A nanobody against the helical surface of BamD

The surface covered by this nanobody (VHH) is mostly helical, with exposed aromatic and aliphatic side chains bordered by glutamates. It belongs to the outer membrane protein assembly factor BamD from Eubacteriales, and the sequence used may be a single domain.

Target: MICDELFNKACEEKINGNLERAYELFSEIVFYYPGTEYAIFANEEMTALSAMNSEYLDVMYEQSIA

Starting nanobody: QVQLQESGGGLVQAGGSLRLSCAASGNVGRIYIMGWYRQAPGKERELVASINVKGKIRYADSVKGRFTISRDNAKNTVYLQMNSLKPEDTAVYYCAALLAPSSGSGRRSIANYVYWGQGTQVTVSS

Modelled complex:
């Protein structure tokens, strides 16, 4: 998937309230396309989603170890 | 705030296998993605494989069917099983981790980006 298409998809998920999915997609941009402008924007989006509640991240982590 | 230590690299003949390990220490509870990049001389660093906290896996097309990433959460370690190795796989392999932001407090950092290990050499002879 092209990086800009992935970023647009992440934004759509965020707008639709699918915040866990949006977070996952933004993390993929940061990890897979480091050094791009999209990685900078995606990192800012992850930071904003994390600022909402650290409990959000704990829920995602707990799902991974279940 | 995370340290990554790679091991398992070395010299192997084409067609052979190697298993790389990456042990994470430090603030390991915040790791969201772990994986492997590689860099051959004169080339850009490229993604090889990754696995996130939900178990979602991605491979580079060039290694699909030959390489397998796995994770041992009890040891905070990811593995890269490399089979059917080719001379083109010769590179320094780097473990990488993406940490989730820890609080959202607004504390400044240069970036909540990728942490890198020191790398391990894999050399595949013909």
């Amino acid at each position: 998937m092209i990086c800009d298409e992935l970023f647009n998809k992440a934004c759509e998920e965020k707008i639709n309230g699918n915040l866990e999915r949006a977070y996952e997609l933004f993390s993929e941009i940061v990890f897979y396309y480091p050094g791009t402008e999209y990685a900078i924007f995606a990192n800012e989006e992850m930071t904003a989603l994390s600022a909402m509640n650290s409990e959000y991240l704990d829920v995602m982590y707990e799902q991974s170890i279940a | 705030q995370v340290q990554l230590q790679e091991s398992g690299g070395g010299l192997v003949q084409a067609g052979g296998s190697l298993r790389l390990s990456c042990a994470a220490s430090g603030n390991v509870g915040r790791i969201y993605i772990m994986g492997w990049y590689r860099q051959a001389p004169g080339k850009e660093r490229e993604l090889v494989a990754s696995i996130n906290v939900k178990g979602k896996i991605r491979y580079a097309d060039s290694v699909k069917g030959r390489f397998t990433i796995s994770r041992d959460n009890a040891k905070n370690t990811v593995y890269l099983q490399m089979n059917s190795l080719k001379p083109e796989d010769t590179a320094v392999y780097y473990c990488a981790a993406l940490l989730a932001p820890s609080s959202g407090s607004g504390r400044r950092s240069i970036a909540n980006y990728v942490y890198w290990g020191q790398g391990t050499q894999v050399t595949v002879s013909s």

Numbering is sequential along each chain and follows no antibody scheme. At the outset, the binder's framework and CDR loops gather around target Phe31, with CDR2 facing target Glu24 and Glu28 and CDR3 reaching target Asn43 and Thr47. All structures and binding outcomes here are predicted, and none is measured. Each mutant is made from and compared with the baseline, the best design so far. Changes always refer to the binder.

1. The first mutant is p.Arg58His + p.Tyr113Arg. Arg58 in CDR2 lies against target Tyr32, and Tyr113 in CDR3 against target Asn43. The mutant is expected to be a stronger binder and becomes the baseline. His58 keeps the tyrosine contact, while Arg113 adds hydrogen bonds to target Asn43 and Thr47. A long donor side chain plausibly suits these polar partners, although either change could be responsible.

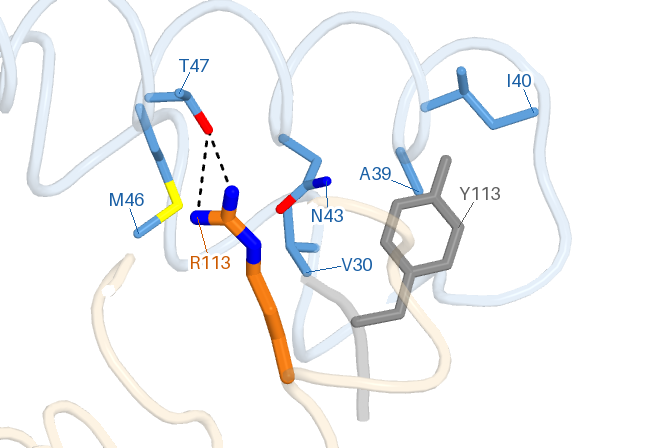
The p.Tyr113Arg site near target Asn43 and Thr47, with the old side chain gray, the new one orange and target residues blue, as in all close-ups. Each close-up shows one of several predicted models, with close polar atoms joined by dashes; the text counts only contacts that most of the models share.

2. In p.Met34Thr + p.Val53Ala, the CDR1 methionine only grazes target Phe31, and the CDR2 valine has no consistent partner in this baseline. The pair is predicted to be harmless but is not kept. Thr34 meets target Met60, Ala53 lies along target Asp58, Val59 and Met60, and binder Val28 and Ile31 also engage this C-terminal stretch. Contacts added here bring no evident advantage.

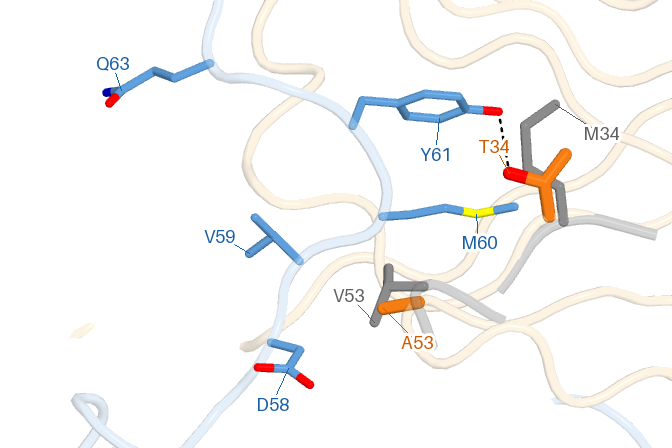
The p.Val53Ala and p.Met34Thr sites with target Asp58, Val59, Met60 and Tyr61.

3. The change p.Val28Thr concerns a CDR1 residue that makes no lasting contact with BamD. Predicted binding is unchanged, and the baseline stays. Threonine also finds no partner, so swapping a methyl group for a hydroxyl probably matters little here.

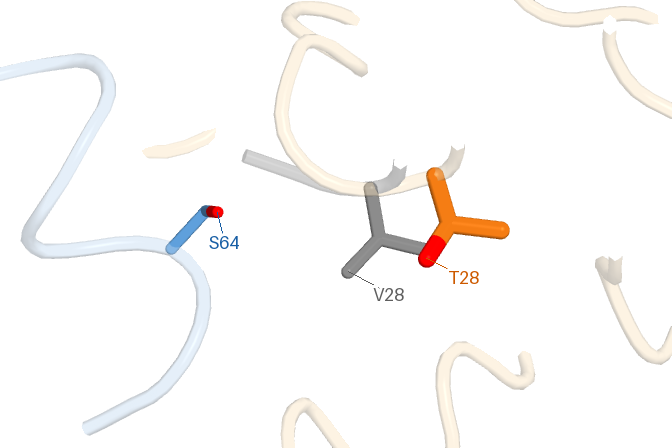
The p.Val28Thr site with target Ser64.

4. Next comes p.Tyr32Leu + p.Met34Thr + p.Val114Ile. Binder Tyr32 in CDR1 rests on target Tyr23, Glu24, Ser27 and Met60; Met34 brushes target Phe31, and Val114 in CDR3 brushes target Val30. The result is a predicted gain, and all three changes are carried forward. Leu32 sits against target Tyr23 and Tyr61, Ile114 reaches target Phe31 and Pro34, and Thr34 remains marginal. Binder Ala100 also meets target Tyr61. A better nonpolar fit is a reasonable explanation, but no change is isolated.

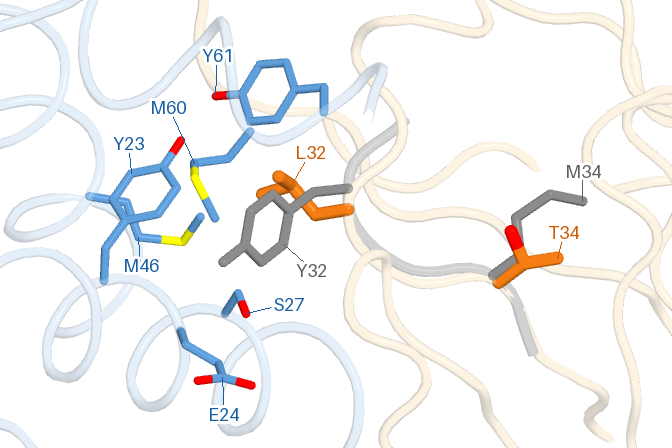
The p.Tyr32Leu and p.Met34Thr sites with target Tyr23, Ser27, Met60 and Tyr61.

5. In CDR2, p.Asn52Arg replaces a hydrogen-bond partner of target Glu24. This is predicted to impair binding severely. Arg52 nevertheless lies against that glutamate and forms salt bridges with it and with target Glu28. These contacts do not explain the loss; perhaps the long side chain is costly to accommodate where the compact amide already fits.

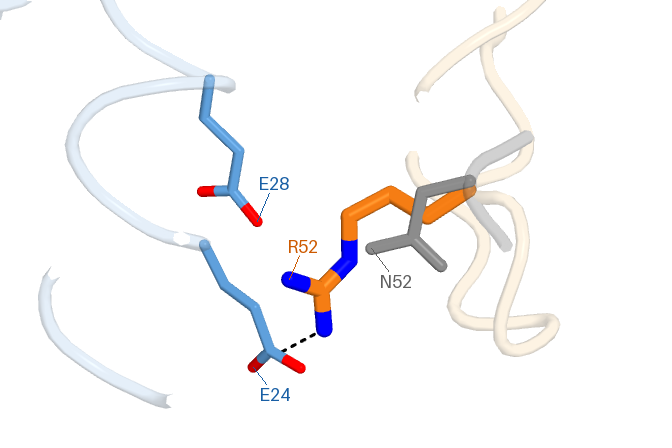
The p.Asn52Arg site with target Glu24 and Glu28.

6. The mutant p.Ile31Phe + p.Gly35His + p.Arg113Tyr alters two CDR1 residues that lightly touch target Tyr61 and Phe31, respectively, and an arginine that now simply rests on target Asn43. It is expected to be a far weaker binder. No reliable bound arrangement emerges, so new contacts cannot be assigned. A histidine ring might crowd the space beside target Phe31, but the other changes may contribute.

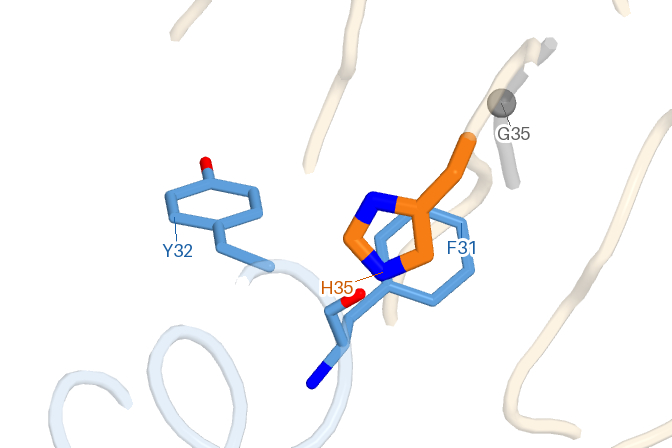
The p.Gly35His site near target Phe31 and Tyr32, with the mutant laid onto the baseline pose.

7. With p.Gly29Ser + p.Gly35Pro + p.Ser103Thr, the residues replaced are Gly29 in CDR1, which skims target Tyr61 and Glu62, Gly35 beside target Phe31, and Ser103 in CDR3, which has no regular partner. A large loss is predicted. The binder shifts, and its Tyr37, Leu47 and Ser50 all leave target Phe31. Pro35 meets target Ile15, while Ser29 and Thr103 hold no contact. Proline may distort the strand supporting the binding face, though it is not tested alone.

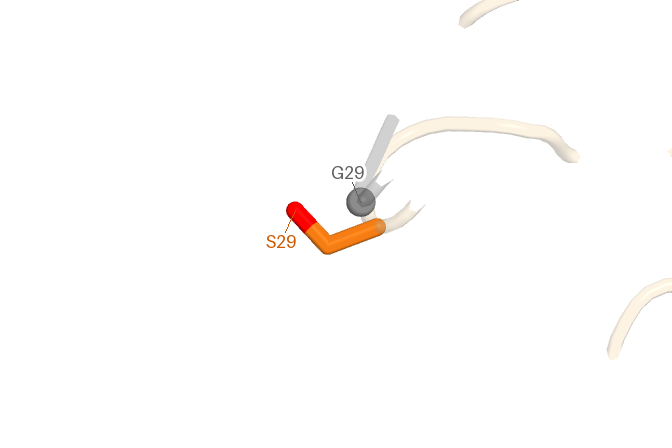
The p.Gly29Ser site, with the old binder laid onto the new pose and no target residue close enough to draw.

8. The CDR3 change p.Ile110Pro replaces a side chain in slight contact with target Asn43. It is predicted to be harmless, and the baseline is retained. Pro110 nestles against target Ala39, Ile40 and Asn43. The loop apparently tolerates the rigid ring without profiting from the added contact.

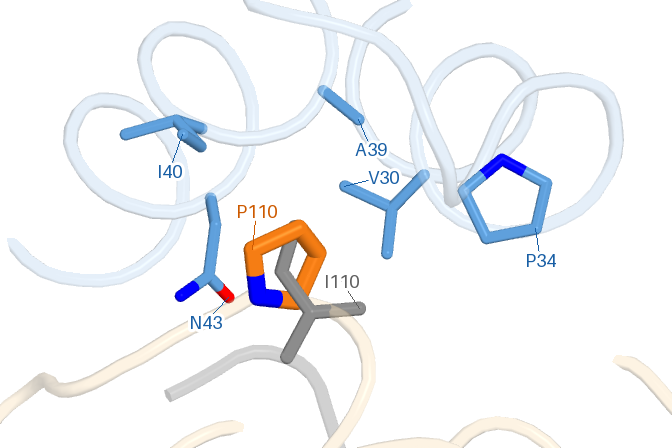
The p.Ile110Pro site with target Ala39, Ile40 and Asn43.

9. In p.Leu32Tyr + p.His58Arg + p.Ile110Pro, the same proline accompanies two reversions. Beforehand, Leu32 contacts target Tyr23 and Tyr61, His58 contacts target Tyr32, and Ile110 grazes target Asn43. The combination is predicted to be harmful. Binder Tyr32 returns to target Tyr23, Glu24 and Ser27, and neither it nor binder Ala100 holds target Tyr61. Arg58 keeps its tyrosine partner, and Pro110 sits as in mutant 8. Since proline alone is neutral, one or both reversions are the likelier cause.

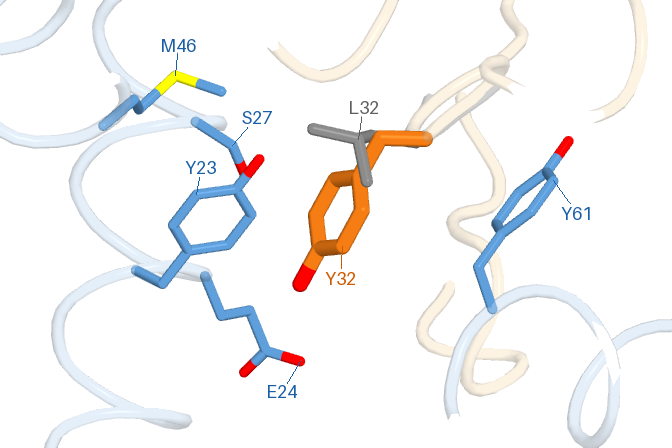
The p.Leu32Tyr site with target Tyr23, Glu24, Ser27 and Tyr61.

10. The change p.Gly29Asp adds an acidic side chain where glycine skims target Tyr61 and Glu62. Binding is expected to stay about the same, and the change is set aside. Asp29 makes a backbone hydrogen bond with target Tyr61, while binder Leu32 and Ala100 lose touch with that residue. One interaction may offset the others.

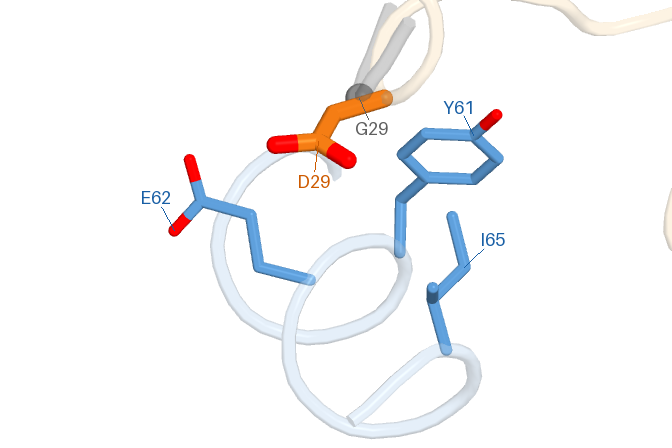
The p.Gly29Asp site with target Tyr61, Glu62 and Ile65.

11. In CDR3, p.Leu98Val shortens a side chain that spans target Ser27, Val30 and Phe31. The outcome is a predicted loss. Val98 retains the latter two partners but no longer reaches the serine. Binder Tyr37 gains a hydrogen bond to the backbone of target Tyr32 and a contact with target Pro34, apparently without compensating. Leucine's extra length probably fills this site better.

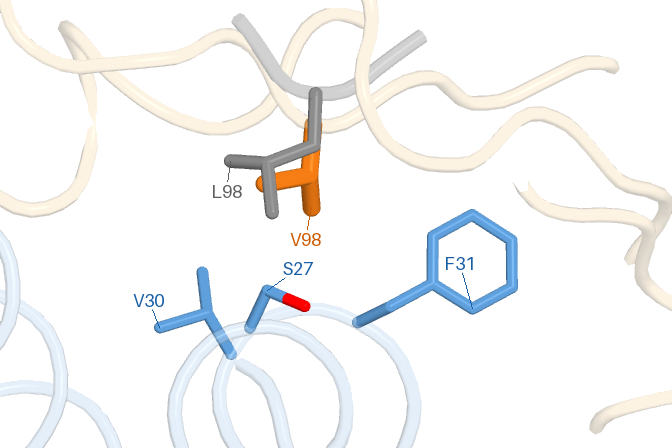
The p.Leu98Val site with target Ser27, Val30 and Phe31.

12. The pair p.Gly29Trp + p.Lys56Asp replaces the glycine near target Tyr61 and Glu62 and a CDR2 lysine that forms a salt bridge with target Glu28. The mutant is expected to be a weaker binder. Trp29 only brushes target Tyr61, which binder Leu32 releases. Asp56 loses the bridge and lies near the like charge of target Glu24. Charge reversal beside an acidic helix is the likely penalty, although tryptophan may share the blame.

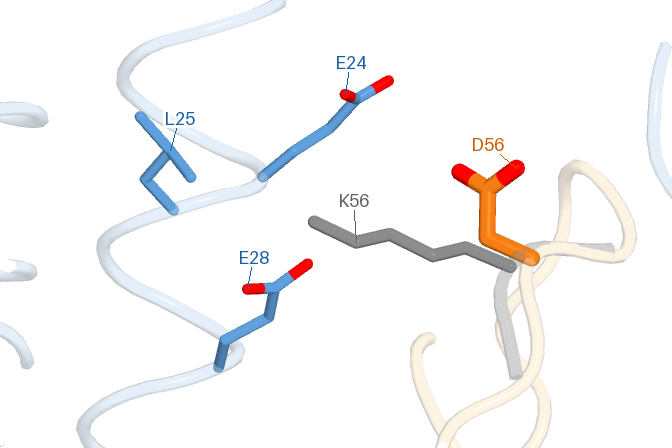
The p.Lys56Asp site with target Glu24, Leu25 and Glu28.

13. In p.Gly29Tyr + p.Gly35Gln + p.Arg113His, the glycines make their faint contacts with target Tyr61 and Glu62 and with target Phe31, respectively, and the arginine lies on target Asn43. These changes are predicted to impair binding greatly. The complex cannot be modelled with confidence. The feature shared with mutants 6 and 7 is replacement of Gly35, which suggests, without proving, that this position needs glycine.

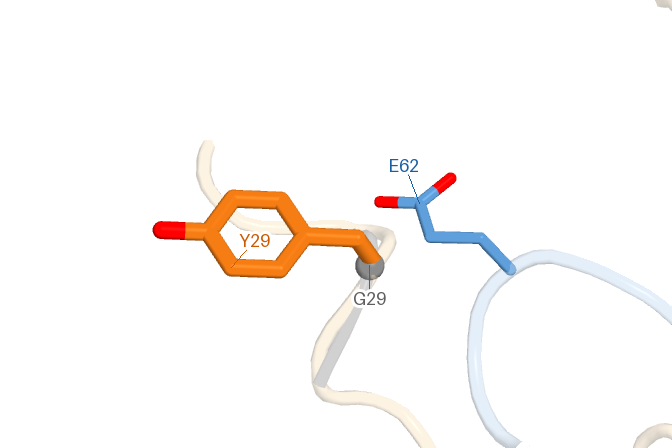
The p.Gly29Tyr site near target Glu62, with the mutant laid onto the baseline pose.

14. The change p.Ile31Thr makes a CDR1 residue at the fringe of target Tyr61 smaller and more polar. It is predicted to be harmless and is not adopted. Thr31 has no stable partner, and binder Ala100 also leaves target Tyr61, suggesting that these peripheral contacts contribute little.

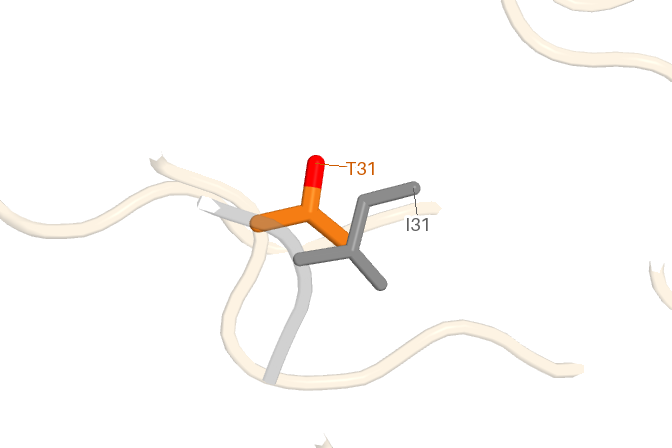
The p.Ile31Thr site, with no target residue close enough to draw.

15. The mutant p.Thr34Gln + p.Arg108Lys + p.Ile110Val changes residues with only glancing contacts: Thr34 with target Phe31, Arg108 in CDR3 with target Asn43 and Glu44, and Ile110 with target Asn43. Neither gain nor loss is predicted, so the baseline stands. Gln34 stays marginal, Lys108 makes a backbone hydrogen bond with target Asn43, and Val110 touches target Pro34, Ala39, Ile40 and Asn43. Binder Ile114 gains target Val30 as Leu32 loses target Tyr61. These positions appear permissive.

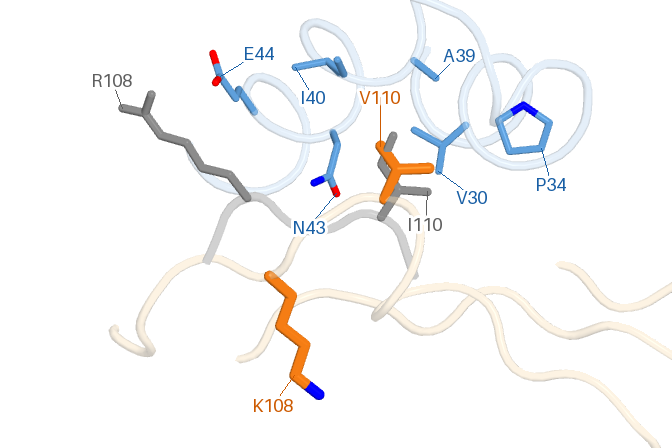
The p.Ile110Val and p.Arg108Lys sites with target Pro34, Ala39, Ile40, Asn43 and Glu44.

16. In p.Ser103Leu + p.Ile114Leu, the serine has no regular partner and the isoleucine rests on target Phe31 and Pro34. Expected binding is much the same, and neither change is retained. Leu114 preserves both contacts, as befits a similar aliphatic residue, and Leu103 reaches target Ser54 and Asp58, polar partners that probably offer it little. Binder Ile110 gains target Val30, while Ala100 loses target Tyr61.

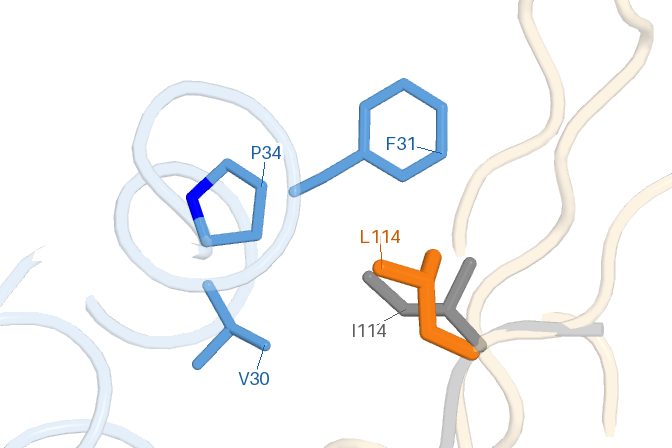
The p.Ile114Leu site with target Val30, Phe31 and Pro34.

17. Within CDR3, p.Pro101Ser + p.Ile110Ala removes a proline lying on target Met46 and Thr47 and trims the isoleucine near target Asn43. The pair is predicted to be harmless, leaving the baseline in place. Ser101 loses the proline's contacts, Ala110 meets target Ala39 and Asn43, and binder Arg113 picks up target Met46. The loop may compensate by redistributing its contacts.

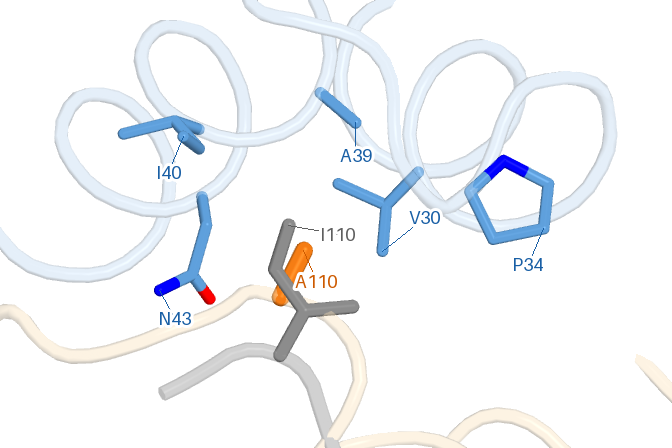
The p.Ile110Ala site with target Ala39, Ile40 and Asn43.

18. The change p.Asn112Phe puts an aromatic ring at a CDR3 position with no persistent target contact. It is predicted to improve binding, and the mutant becomes the baseline. Phe112 settles against target Tyr23, Asn43, Met46 and Thr47 and makes a backbone hydrogen bond with the asparagine. Binder Pro101 gives up target Met46 and Thr47. The larger ring probably covers this partly nonpolar surface between helices more effectively.

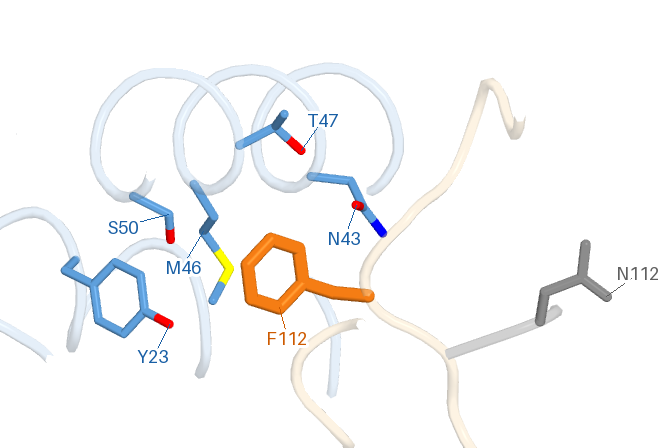
The p.Asn112Phe site with target Tyr23, Asn43, Met46 and Thr47, with the old binder laid onto the new pose.

19. With p.Gly35Lys, the glycine that grazes target Phe31 is changed alone. The mutant is expected to be a much weaker binder, and no dependable complex is obtained. This single change supports the inference from mutants 6, 7 and 13: glycine probably leaves room for the target's ring or permits a backbone shape that the substitutes disturb.

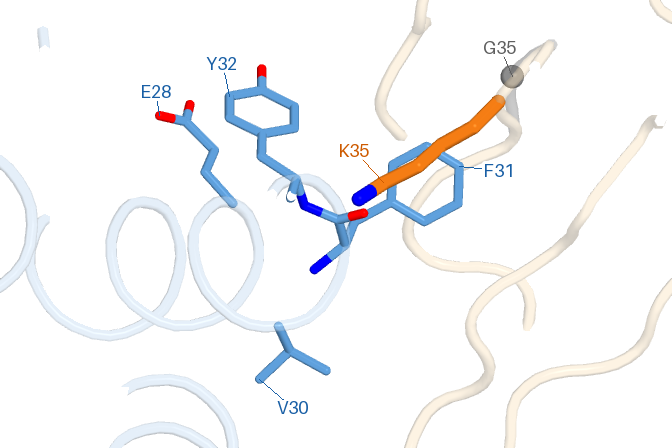
The p.Gly35Lys site near target Glu28, Val30, Phe31 and Tyr32, with the mutant laid onto the baseline pose.

The best design overall is mutant 18, which carries p.Tyr32Leu + p.Met34Thr + p.Arg58His + p.Asn112Phe + p.Tyr113Arg + p.Val114Ile. Its interface is modelled with confidence, and it is expected to be a far stronger binder than the starting nanobody.

Final nanobody: QVQLQESGGGLVQAGGSLRLSCAASGNVGRILITGWYRQAPGKERELVASINVKGKIHYADSVKGRFTISRDNAKNTVYLQMNSLKPEDTAVYYCAALLAPSSGSGRRSIAFRIYWGQGTQVTVSS

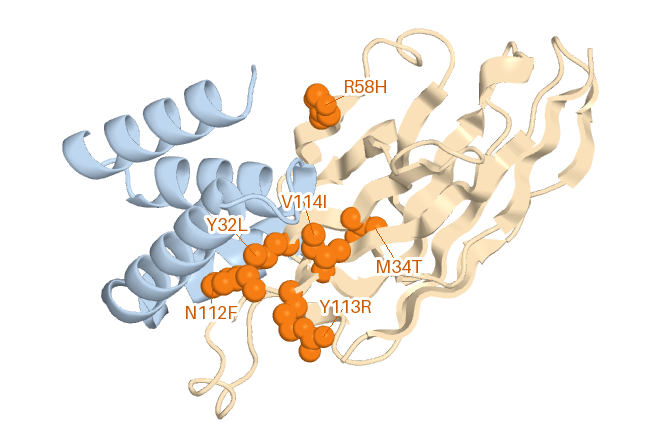
The whole final complex, with the target pale blue, the binder pale orange and side chains that differ from the start shown as orange spheres.

The predictions favor a close, largely nonpolar enclosure of target Phe31, formed by binder Ile33, Tyr37, Leu47, Ser50, Ala96, Leu98 and Ile114. Within it, they prefer leucine to valine at 98 and accept either isoleucine or leucine at 114. They also favor phenylalanine at binder position 112, against target Tyr23, Asn43, Met46 and Thr47. Binder Leu32 on target Tyr23 and His58 on target Tyr32 belong to the preferred combination, though their separate contributions are unresolved.

Along the acidic edge, the favored arrangement has compact binder Asn52 hydrogen-bonded to target Glu24, with binder Lys54 and Lys56 paired with target Glu20 and Glu28. Binder positions 28, 31, 34 and 110 appear tolerant, and extra contacts with the target's C-terminal stretch show no consistent benefit. The predictions argue against arginine at binder position 52, probably against an acidic residue at 56, and most consistently against replacing binder Gly35 beside target Phe31.